# Fitting a minibinder to a helix and a strand of a SpoVR family protein

A helix and a neighbouring strand pose different chemical problems for a binder. At this site on a bacterial SpoVR family protein, the helix presents a mixture of greasy, aromatic and positively charged side chains, while the strand also offers backbone groups that can form hydrogen bonds. A binder has to push water off both surfaces and supply something in its place.

The target sequence is: MEAEIWLDVDEADPKDLAEIEKRFQAWYDAGAEARYDKPCFDYMAKLDKPYRYQVNFGQADLTRAIRELHARLYRYGVKVFVHFMH

The starting minibinder, 92 residues long, is: SHITDEEKDELIDLYADDIDSISKSESLSEDEKKEIINELSEVFNELLFALLRGSKKEKENALKIAEEYLKKNPDSKVLKRIIELLKEKIAQ

Modelled complex:
């Protein structure tokens, strides 16, 4: 299952913008890590606009993935939009 | 008054559960799933921020919006919980 993810940073502190990107990347890297008994994310692509991404979740647990994404970012005043395709 | 971090975490969990349920529906077309999920994403962010830092009037407006969307999606766990929290925080 594939989605566009958009991080709305309008309310974020400008000094945190690099950390927000780092946390998003860390979220993807953790979900993409191969494990013996757990499906992982398939791929991610950065889109033309900053803070917009295309993510293929493969067969990963969407509930856990979405929960973990919000948990990594909520303290930064970032709105997280997830628009599923297909 | 505003929601706590624990209440926010609960809402995020319920929102993720609703997305998962819609994405796995056998009664909806793929286009219907996409439209419902995308609309829920927009509505969830609006309602969440009303709960996090909205004025009483903003919360009252959010309650009307949440009740209207619940009619469209009567099985939504996140909308049911948001409505409960909005009523609670408006009364405080």
């Amino acid at each position: 299952m594939e989605a566009e993810i958009w991080l709305d940073v309008d309310e974020a502190d400008p000094k945190d913008l690099a950390e927000i990107e780092k946390r998003f990347q860390a979220w993807y890297d953790a979900g993409a890590e191969a494990r013996y008994d757990k499906p992982c994310f398939d791929y991610m692509a950065k889109l033309d606009k900053p803070y917009r991404y295309q993510v293929n979740f493969g067969q990963a647990d969407l509930t856990r993935a979405i929960r973990e994404l919000h948990a990594r970012l909520y303290r930064y005043g970032v709105k997280v939009f997830v628009h599923f395709m297909h | 008054s505003h929601i706590t971090d624990e209440e926010k975490d609960e809402l995020i969990d319920l929102y993720a559960d609703d997305i998962d349920s819609i994405s796995k529906s056998e009664s909806l077309s793929e286009d219907e799933k996409k439209e419902i999920i995308n609309e829920l994403s927009e509505v969830f962010n609006e309602l969440l921020f009303a709960l996090l830092r909205g004025s009483k009037k903003e919360k009252e407006n959010a309650l009307k919006i949440a009740e209207e969307y619940l009619k469209k999606n009567p099985d939504s766990k996140v909308l049911k919980r948001i409505i409960e929290l909005l009523k609670e925080k408006i009364a405080q």

The binder's first helix lies against the target helix, and its second runs along the strand. All structures and binding outcomes here are computed, and none has been checked by experiment. Each mutant is compared with the parent sequence, meaning the best design up to that point, and every substitution is in the binder.

## 1. Phe49Trp

Phe49, in the binder's second helix, rests against target Lys79. How does Phe49Trp affect binding?

Predicted binding is about the same, so the parent sequence stays. The larger ring keeps Lys79 and reaches target Glu11 and Gly77, while binder Glu46 gains a salt bridge to Lys79. The added contacts bring no evident advantage.

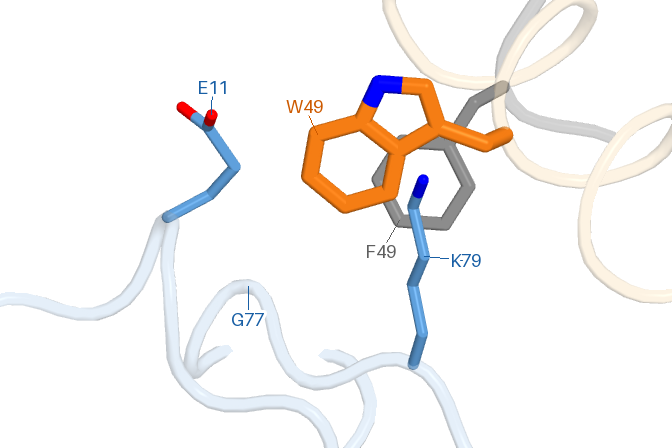
Phe49Trp, with the old side chain in gray, the new one in orange, and target Glu11, Gly77 and Lys79 in blue. The close-ups each come from a single predicted structure, whose polar contacts are dashed; the discussion ignores those that don't recur across predictions.

## 2. Tyr15Val

Tyr15, in the first helix, leans on target Ile66. If only improvements are worth keeping, does Tyr15Val qualify?

It doesn't, as predicted binding goes down. The mutant cannot be placed reliably on the target, but valine plausibly lacks the reach to cover Ile66, and its branched shape is less suited to a helix.

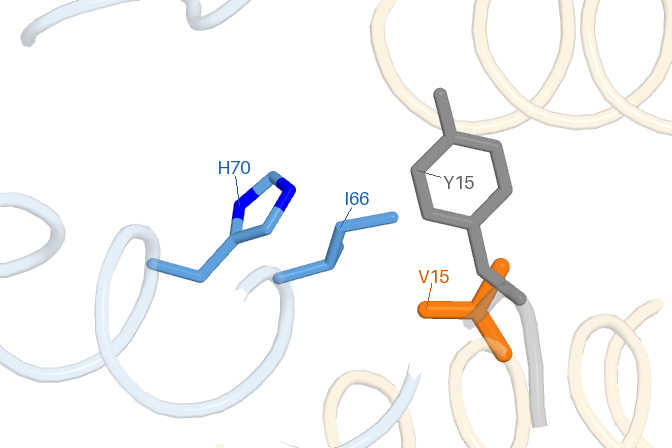
Tyr15Val beside target Ile66 and His70.

## 3. Asn45Val

Asn45, in the second helix, hydrogen bonds to the backbone of target Val80 and touches Phe81. Does binding survive Asn45Val intact?

In the prediction it roughly does, and the parent sequence is retained. Valine's side chain cannot form that hydrogen bond, and the mutant's position on the target is uncertain, so the apparent tolerance is unexplained.

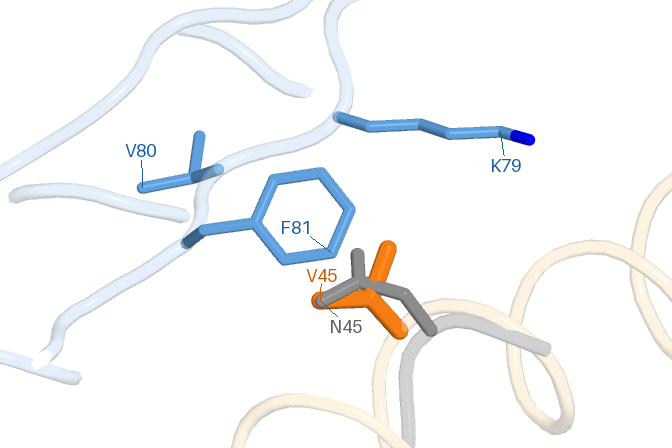
Asn45Val near target Lys79, Val80 and Phe81.

## 4. Thr4Ser

Thr4 sits in a binder loop with no lasting hold on the target. What happens when the binder carries Thr4Ser?

Binding is expected to stay level, and the substitution is not kept. Serine makes no steady contact either. Elsewhere, binder Lys34 meets target Phe84 and binder Phe44 meets target His70, without noticeable benefit.

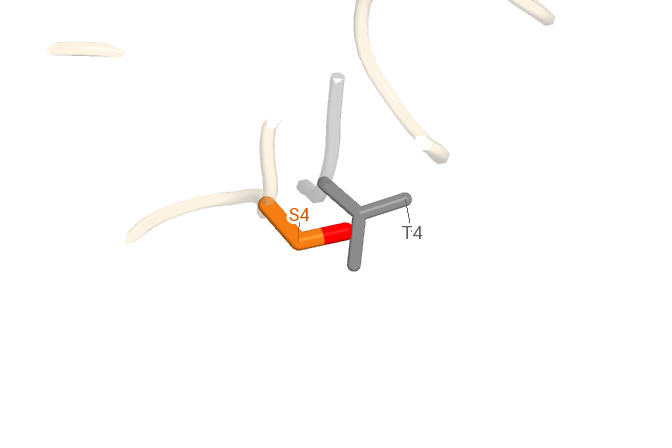
Thr4Ser, with no target residue close enough to draw.

## 5. Ser41Val

Ser41, in the second helix, hydrogen bonds to the backbone of target Val82. What is the effect of Ser41Val?

It is unfavourable: modelled binding suffers, and serine stays. No dependable bound structure emerges. A likely explanation is that valine removes the hydroxyl and puts a bulkier, nonpolar group against the polar backbone.

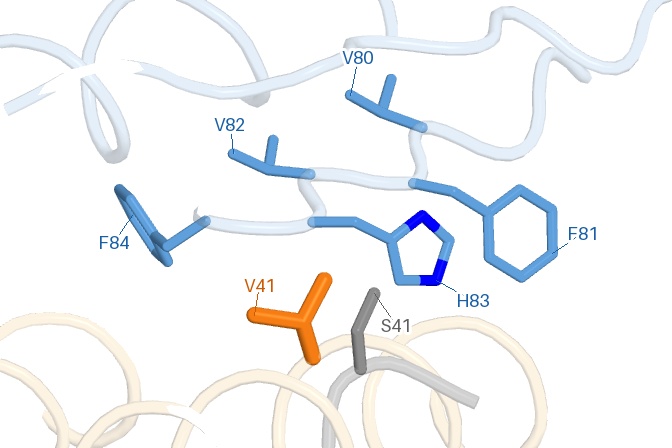
Ser41Val alongside the target strand from Val80 to Phe84.

## 6. Ser23Leu

Ser23, in the first helix, has no consistent contact with the target. Does Ser23Leu earn a place in the design?

It does. Predicted binding rises greatly, and this mutant becomes the parent sequence. Leu23 settles against target Leu62, probably burying hydrophobic surface that serine leaves open. Leucine also favours a helix, which may help the wider fit: binder Ile12, Lys34 and Phe44 gain contacts with target Tyr74, Phe84 and His70, respectively.

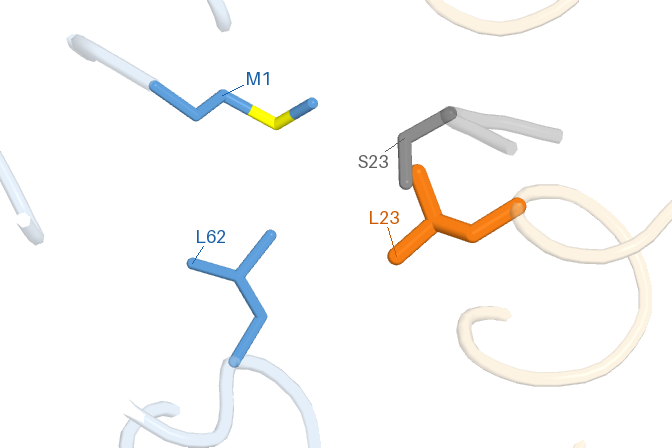
Ser23Leu with target Met1 and Leu62.

## 7. Phe49Ser

In the new parent sequence, Phe49 covers target Gly77, Val78 and Lys79, where a loop leads into the strand. Does binding hold up under Phe49Ser?

No, it is predicted to weaken sharply, so phenylalanine remains. Ser49 hydrogen bonds to target Glu11, but the ring's packing disappears, as does the bond from binder Arg53 to the Glu11 backbone. Since tryptophan is tolerated here, the position seems to need a broad side chain.

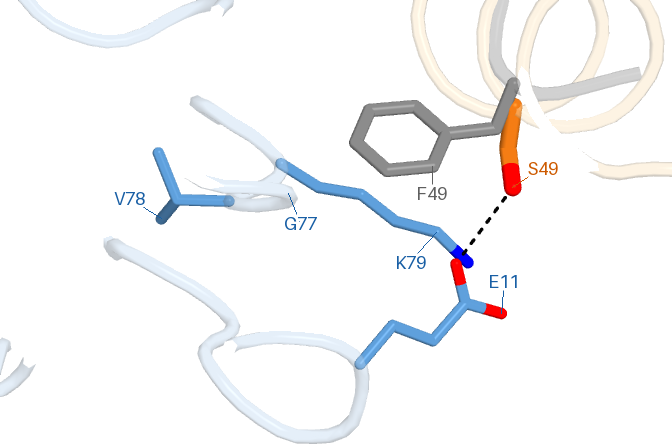
Phe49Ser among target Glu11, Gly77, Val78 and Lys79.

## 8. Ala16Tyr

Ala16, in the first helix, sits against target Arg67. What becomes of binding with Ala16Tyr?

It is expected to deteriorate badly, and the mutant is set aside. Its bound arrangement is unresolved, but alanine probably marks a close approach between the binder and target helices, with too little room for a tyrosine ring.

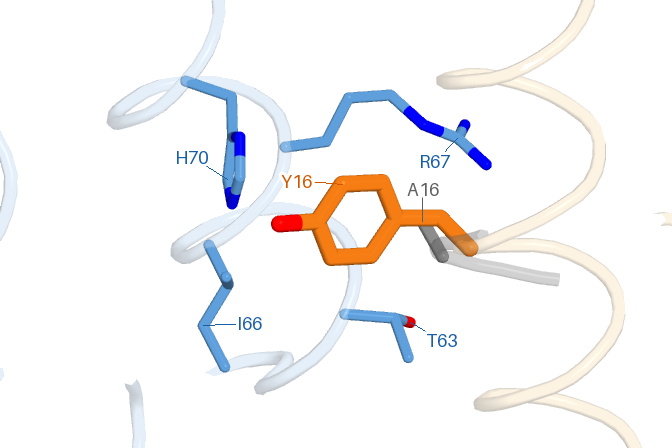
Ala16Tyr facing target Thr63, Ile66, Arg67 and His70.

## 9. Ala16Asp/Asp20Leu

Ala16 touches target Arg67, and Asp20, a helical turn further on, touches target Thr63. How does Ala16Asp/Asp20Leu change binding?

Computed binding suffers heavily, and neither substitution is kept. Aspartate near arginine might suggest a salt bridge, but there is no trustworthy structure to support one. Burying a charge in a tight space could be costly, as could replacing Asp20, and this pair cannot separate the two effects.

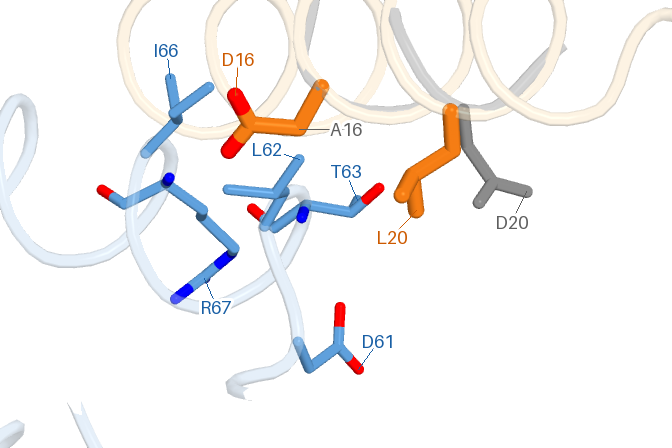
Ala16Asp/Asp20Leu laid onto the parent's pose, with target Asp61, Leu62, Thr63, Ile66 and Arg67.

## 10. Asp9Glu

Asp9, in the first helix, only grazes target Tyr74. Is Asp9Glu worth keeping?

Yes, predicted binding goes up, and Glu9 joins Leu23 in the parent sequence. Glutamate lies against Tyr74, hydrogen bonds to it and forms a salt bridge with target Arg75. Binder Asp5 also comes into contact with Tyr74. The charge is unchanged, so the gain probably comes from the extra methylene bringing the carboxylate within reach of its partners.

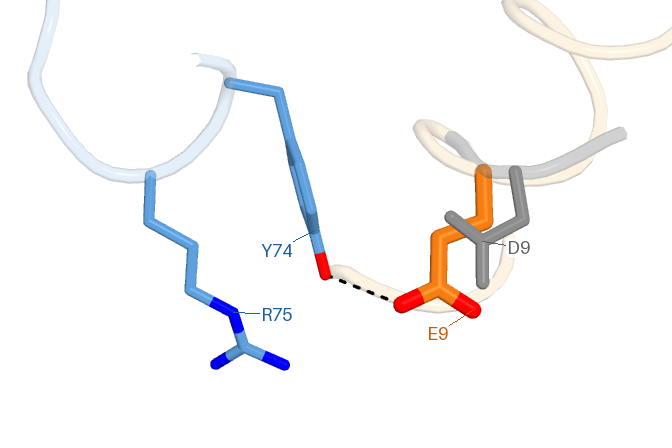
Asp9Glu next to target Tyr74 and Arg75.

## 11. Tyr15Ala

Binder Tyr15 now spans target Ile66 and His70. Does binding come through Tyr15Ala unharmed?

No, it weakens greatly in the prediction, and tyrosine stays. The mutant's contacts cannot be assigned with confidence. Together with the valine result, this suggests that small nonpolar side chains cannot fill the space the ring occupies.

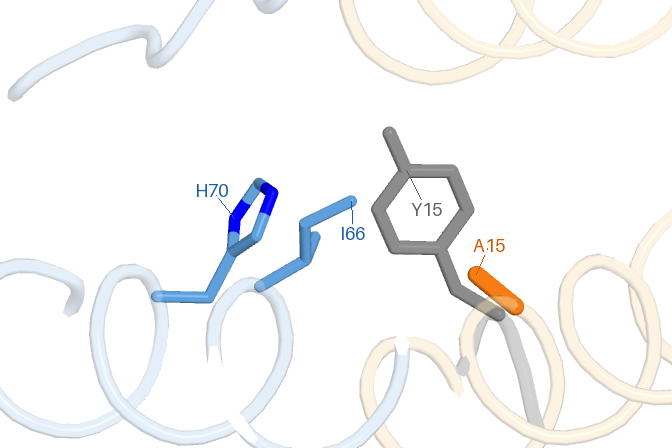
Tyr15Ala opposite target Ile66 and His70.

## 12. Ile19Val/Phe49Gln

Ile19, in the first helix, contacts target Ile66, while Phe49 lies across target Glu11, Gly77, Val78 and Lys79. What happens with Ile19Val/Phe49Gln?

Modelled binding falls steeply, and the pair is dropped. Val19 still reaches Ile66, but Gln49 keeps only Lys79. Binder Lys34 and Asn45 lose their packing against target Met1 and Val80, respectively, and binder Arg53 loses its bond to the Glu11 backbone. The resemblance to Phe49Ser is suggestive, though either substitution could contribute.

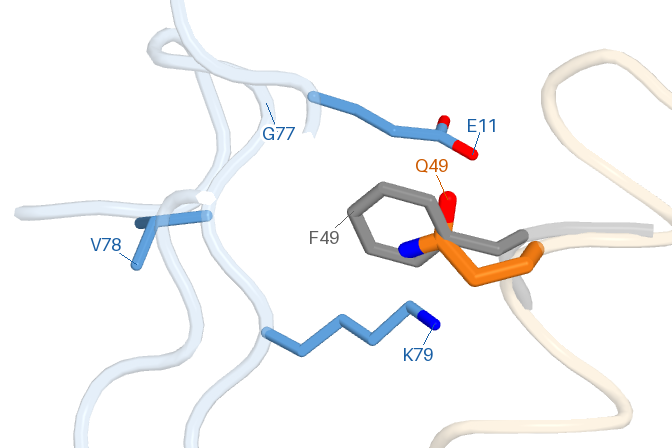
Phe49Gln with target Glu11, Gly77, Val78 and Lys79.

## 13. Ile12Lys

Ile12, in the first helix, nestles among target Arg67, His70 and Tyr74. What does Ile12Lys do to binding?

The predicted effect is strongly unfavourable, so the parent sequence stands. With no reliable placement, the reason is an inference: lysine would bring a positive charge into a sheltered spot beside the already positive Arg67.

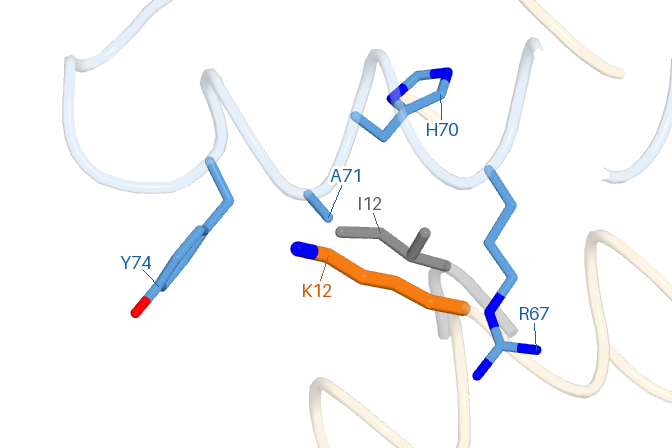
Ile12Lys among target Arg67, His70, Ala71 and Tyr74.

## 14. Lys34Ser

Lys34, in the second helix, lies along target Met1, Phe84 and Met85 and hydrogen bonds to the Met85 backbone. Does Lys34Ser make the cut?

It doesn't, because computed binding drops a long way. Serine merely brushes target Phe84 and His86. Lysine appears to use both its carbon chain for packing and its amino tip for bonding, and serine is too short to do the same.

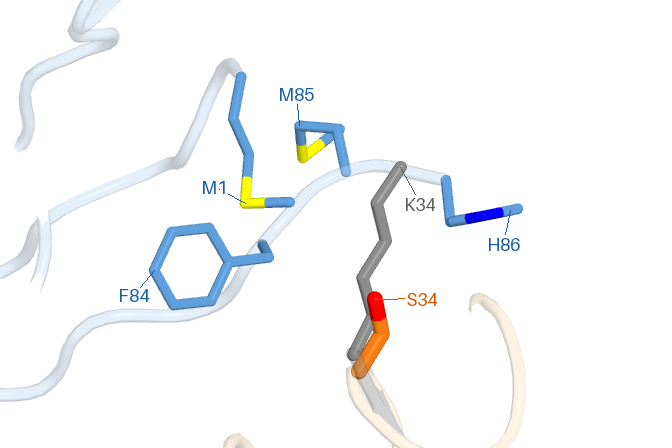
Lys34Ser near target Met1, Phe84, Met85 and His86.

## 15. Ile12Leu

Binder Ile12 still fills the space by target Arg67, His70 and Tyr74. Does binding withstand Ile12Leu?

Yes, it is predicted to be about the same, and isoleucine is retained. Leucine keeps those partners and adds target Ala71. Binder Glu9 gains bonds to Arg67, while Asp5 and Glu9 lose packing against Tyr74 and binder Phe49 leaves target Glu11. These shifts may cancel, and a similarly sized hydrophobic residue seems sufficient.

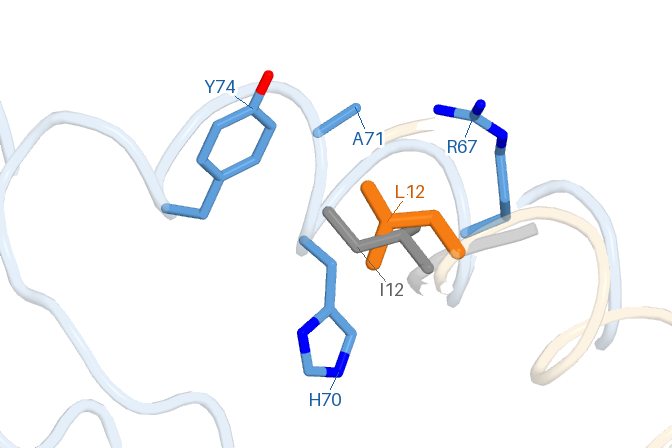
Ile12Leu with target Arg67, His70, Ala71 and Tyr74.

## 16. Leu23Val

Binder Leu23 presses against target Leu62. How does binding fare with Leu23Val?

It is expected to deteriorate, so leucine stays. Valine makes only glancing contact with Leu62. Both serine and valine trail leucine here, which suggests that the side chain needs length as well as hydrophobic character.

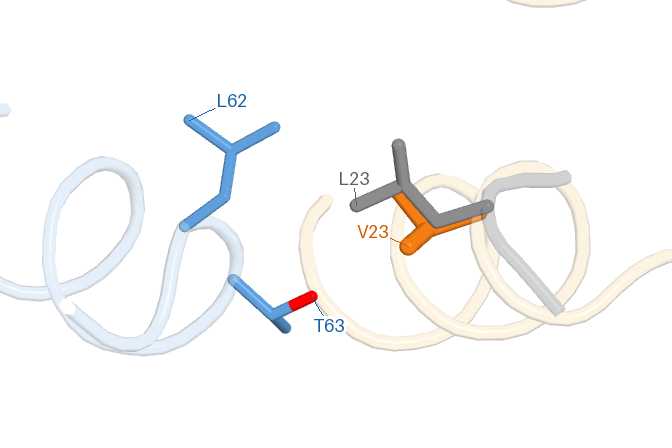
Leu23Val beside target Leu62 and Thr63.

## 17. Lys8Ala/Glu42Val

Lys8, in the first helix, touches target Tyr74. Glu42, in the second, contacts target Phe81 and His83 and hydrogen bonds to the latter. What is the effect of Lys8Ala/Glu42Val?

It is favourable: predicted binding improves, and both substitutions are carried forward. Ala8 still touches Tyr74, while Val42 only skims Phe81 and gives up the His83 bond. Tyr74 gains a hydrogen bond with the backbone of binder Asp5 and packing from binder Phe49 and Leu52, although Phe49 leaves target Glu11. A closer fit around Tyr74 may explain the gain, but neither substitution can be credited alone.

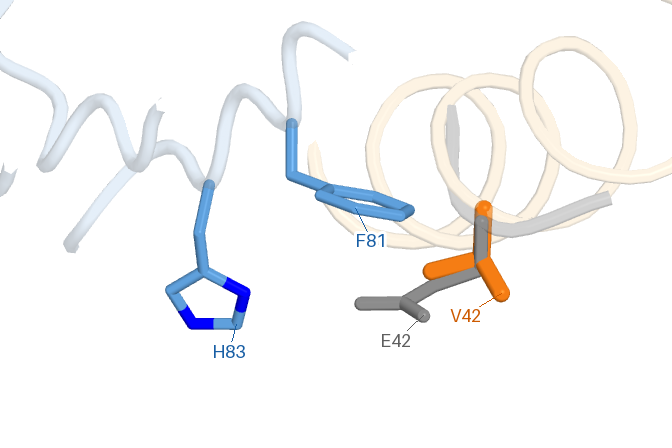
Glu42Val with target Phe81 and His83.

## What this target wants from a binder

The best design overall carries Lys8Ala/Asp9Glu/Ser23Leu/Glu42Val. It is predicted to bind far better than the start, and its interface is modelled with confidence.

Its sequence is: SHITDEEAEELIDLYADDIDSILKSESLSEDEKKEIINELSVVFNELLFALLRGSKKEKENALKIAEEYLKKNPDSKVLKRIIELLKEKIAQ

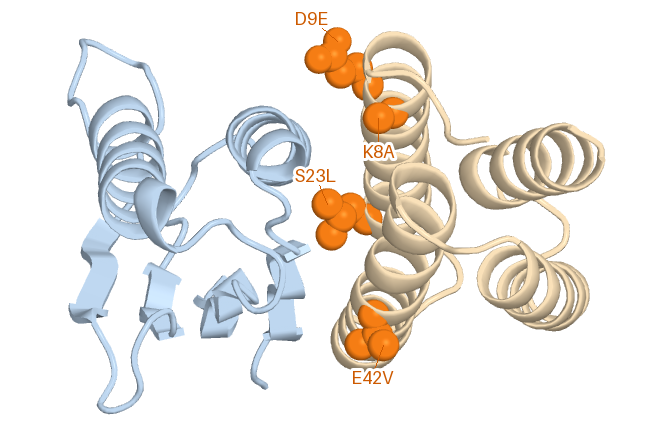
The final complex, with the target in pale blue, the binder in pale orange and the side chains that differ from the start as orange spheres.

Along the target helix, the predictions favour a hydrophobic stripe with each side chain sized to its place. On the binder, that means isoleucine or leucine at position 12, a large ring at 15, a small alanine at 16, and leucine at 23 to reach target Leu62. At the other end of the stripe, glutamate at position 9 engages target Tyr74 and Arg75. Binder Ala8 and Val42 are supported only as a pair.

Along the strand and its flanking loops, the predictions favour a long lysine at binder position 34 and a small serine at 41, both bonding to target backbone, and an aromatic ring at 49. Binder Asn38 and Asn45 also bond to the strand's backbone, but the first is untested and the evidence on the second is inconclusive.

The changes to avoid, by these predictions, are shortening the side chain at binder position 15, 23, 34 or 49, adding bulk at 16, placing a positive charge at 12, and trading the hydroxyl at 41 for a branched nonpolar group.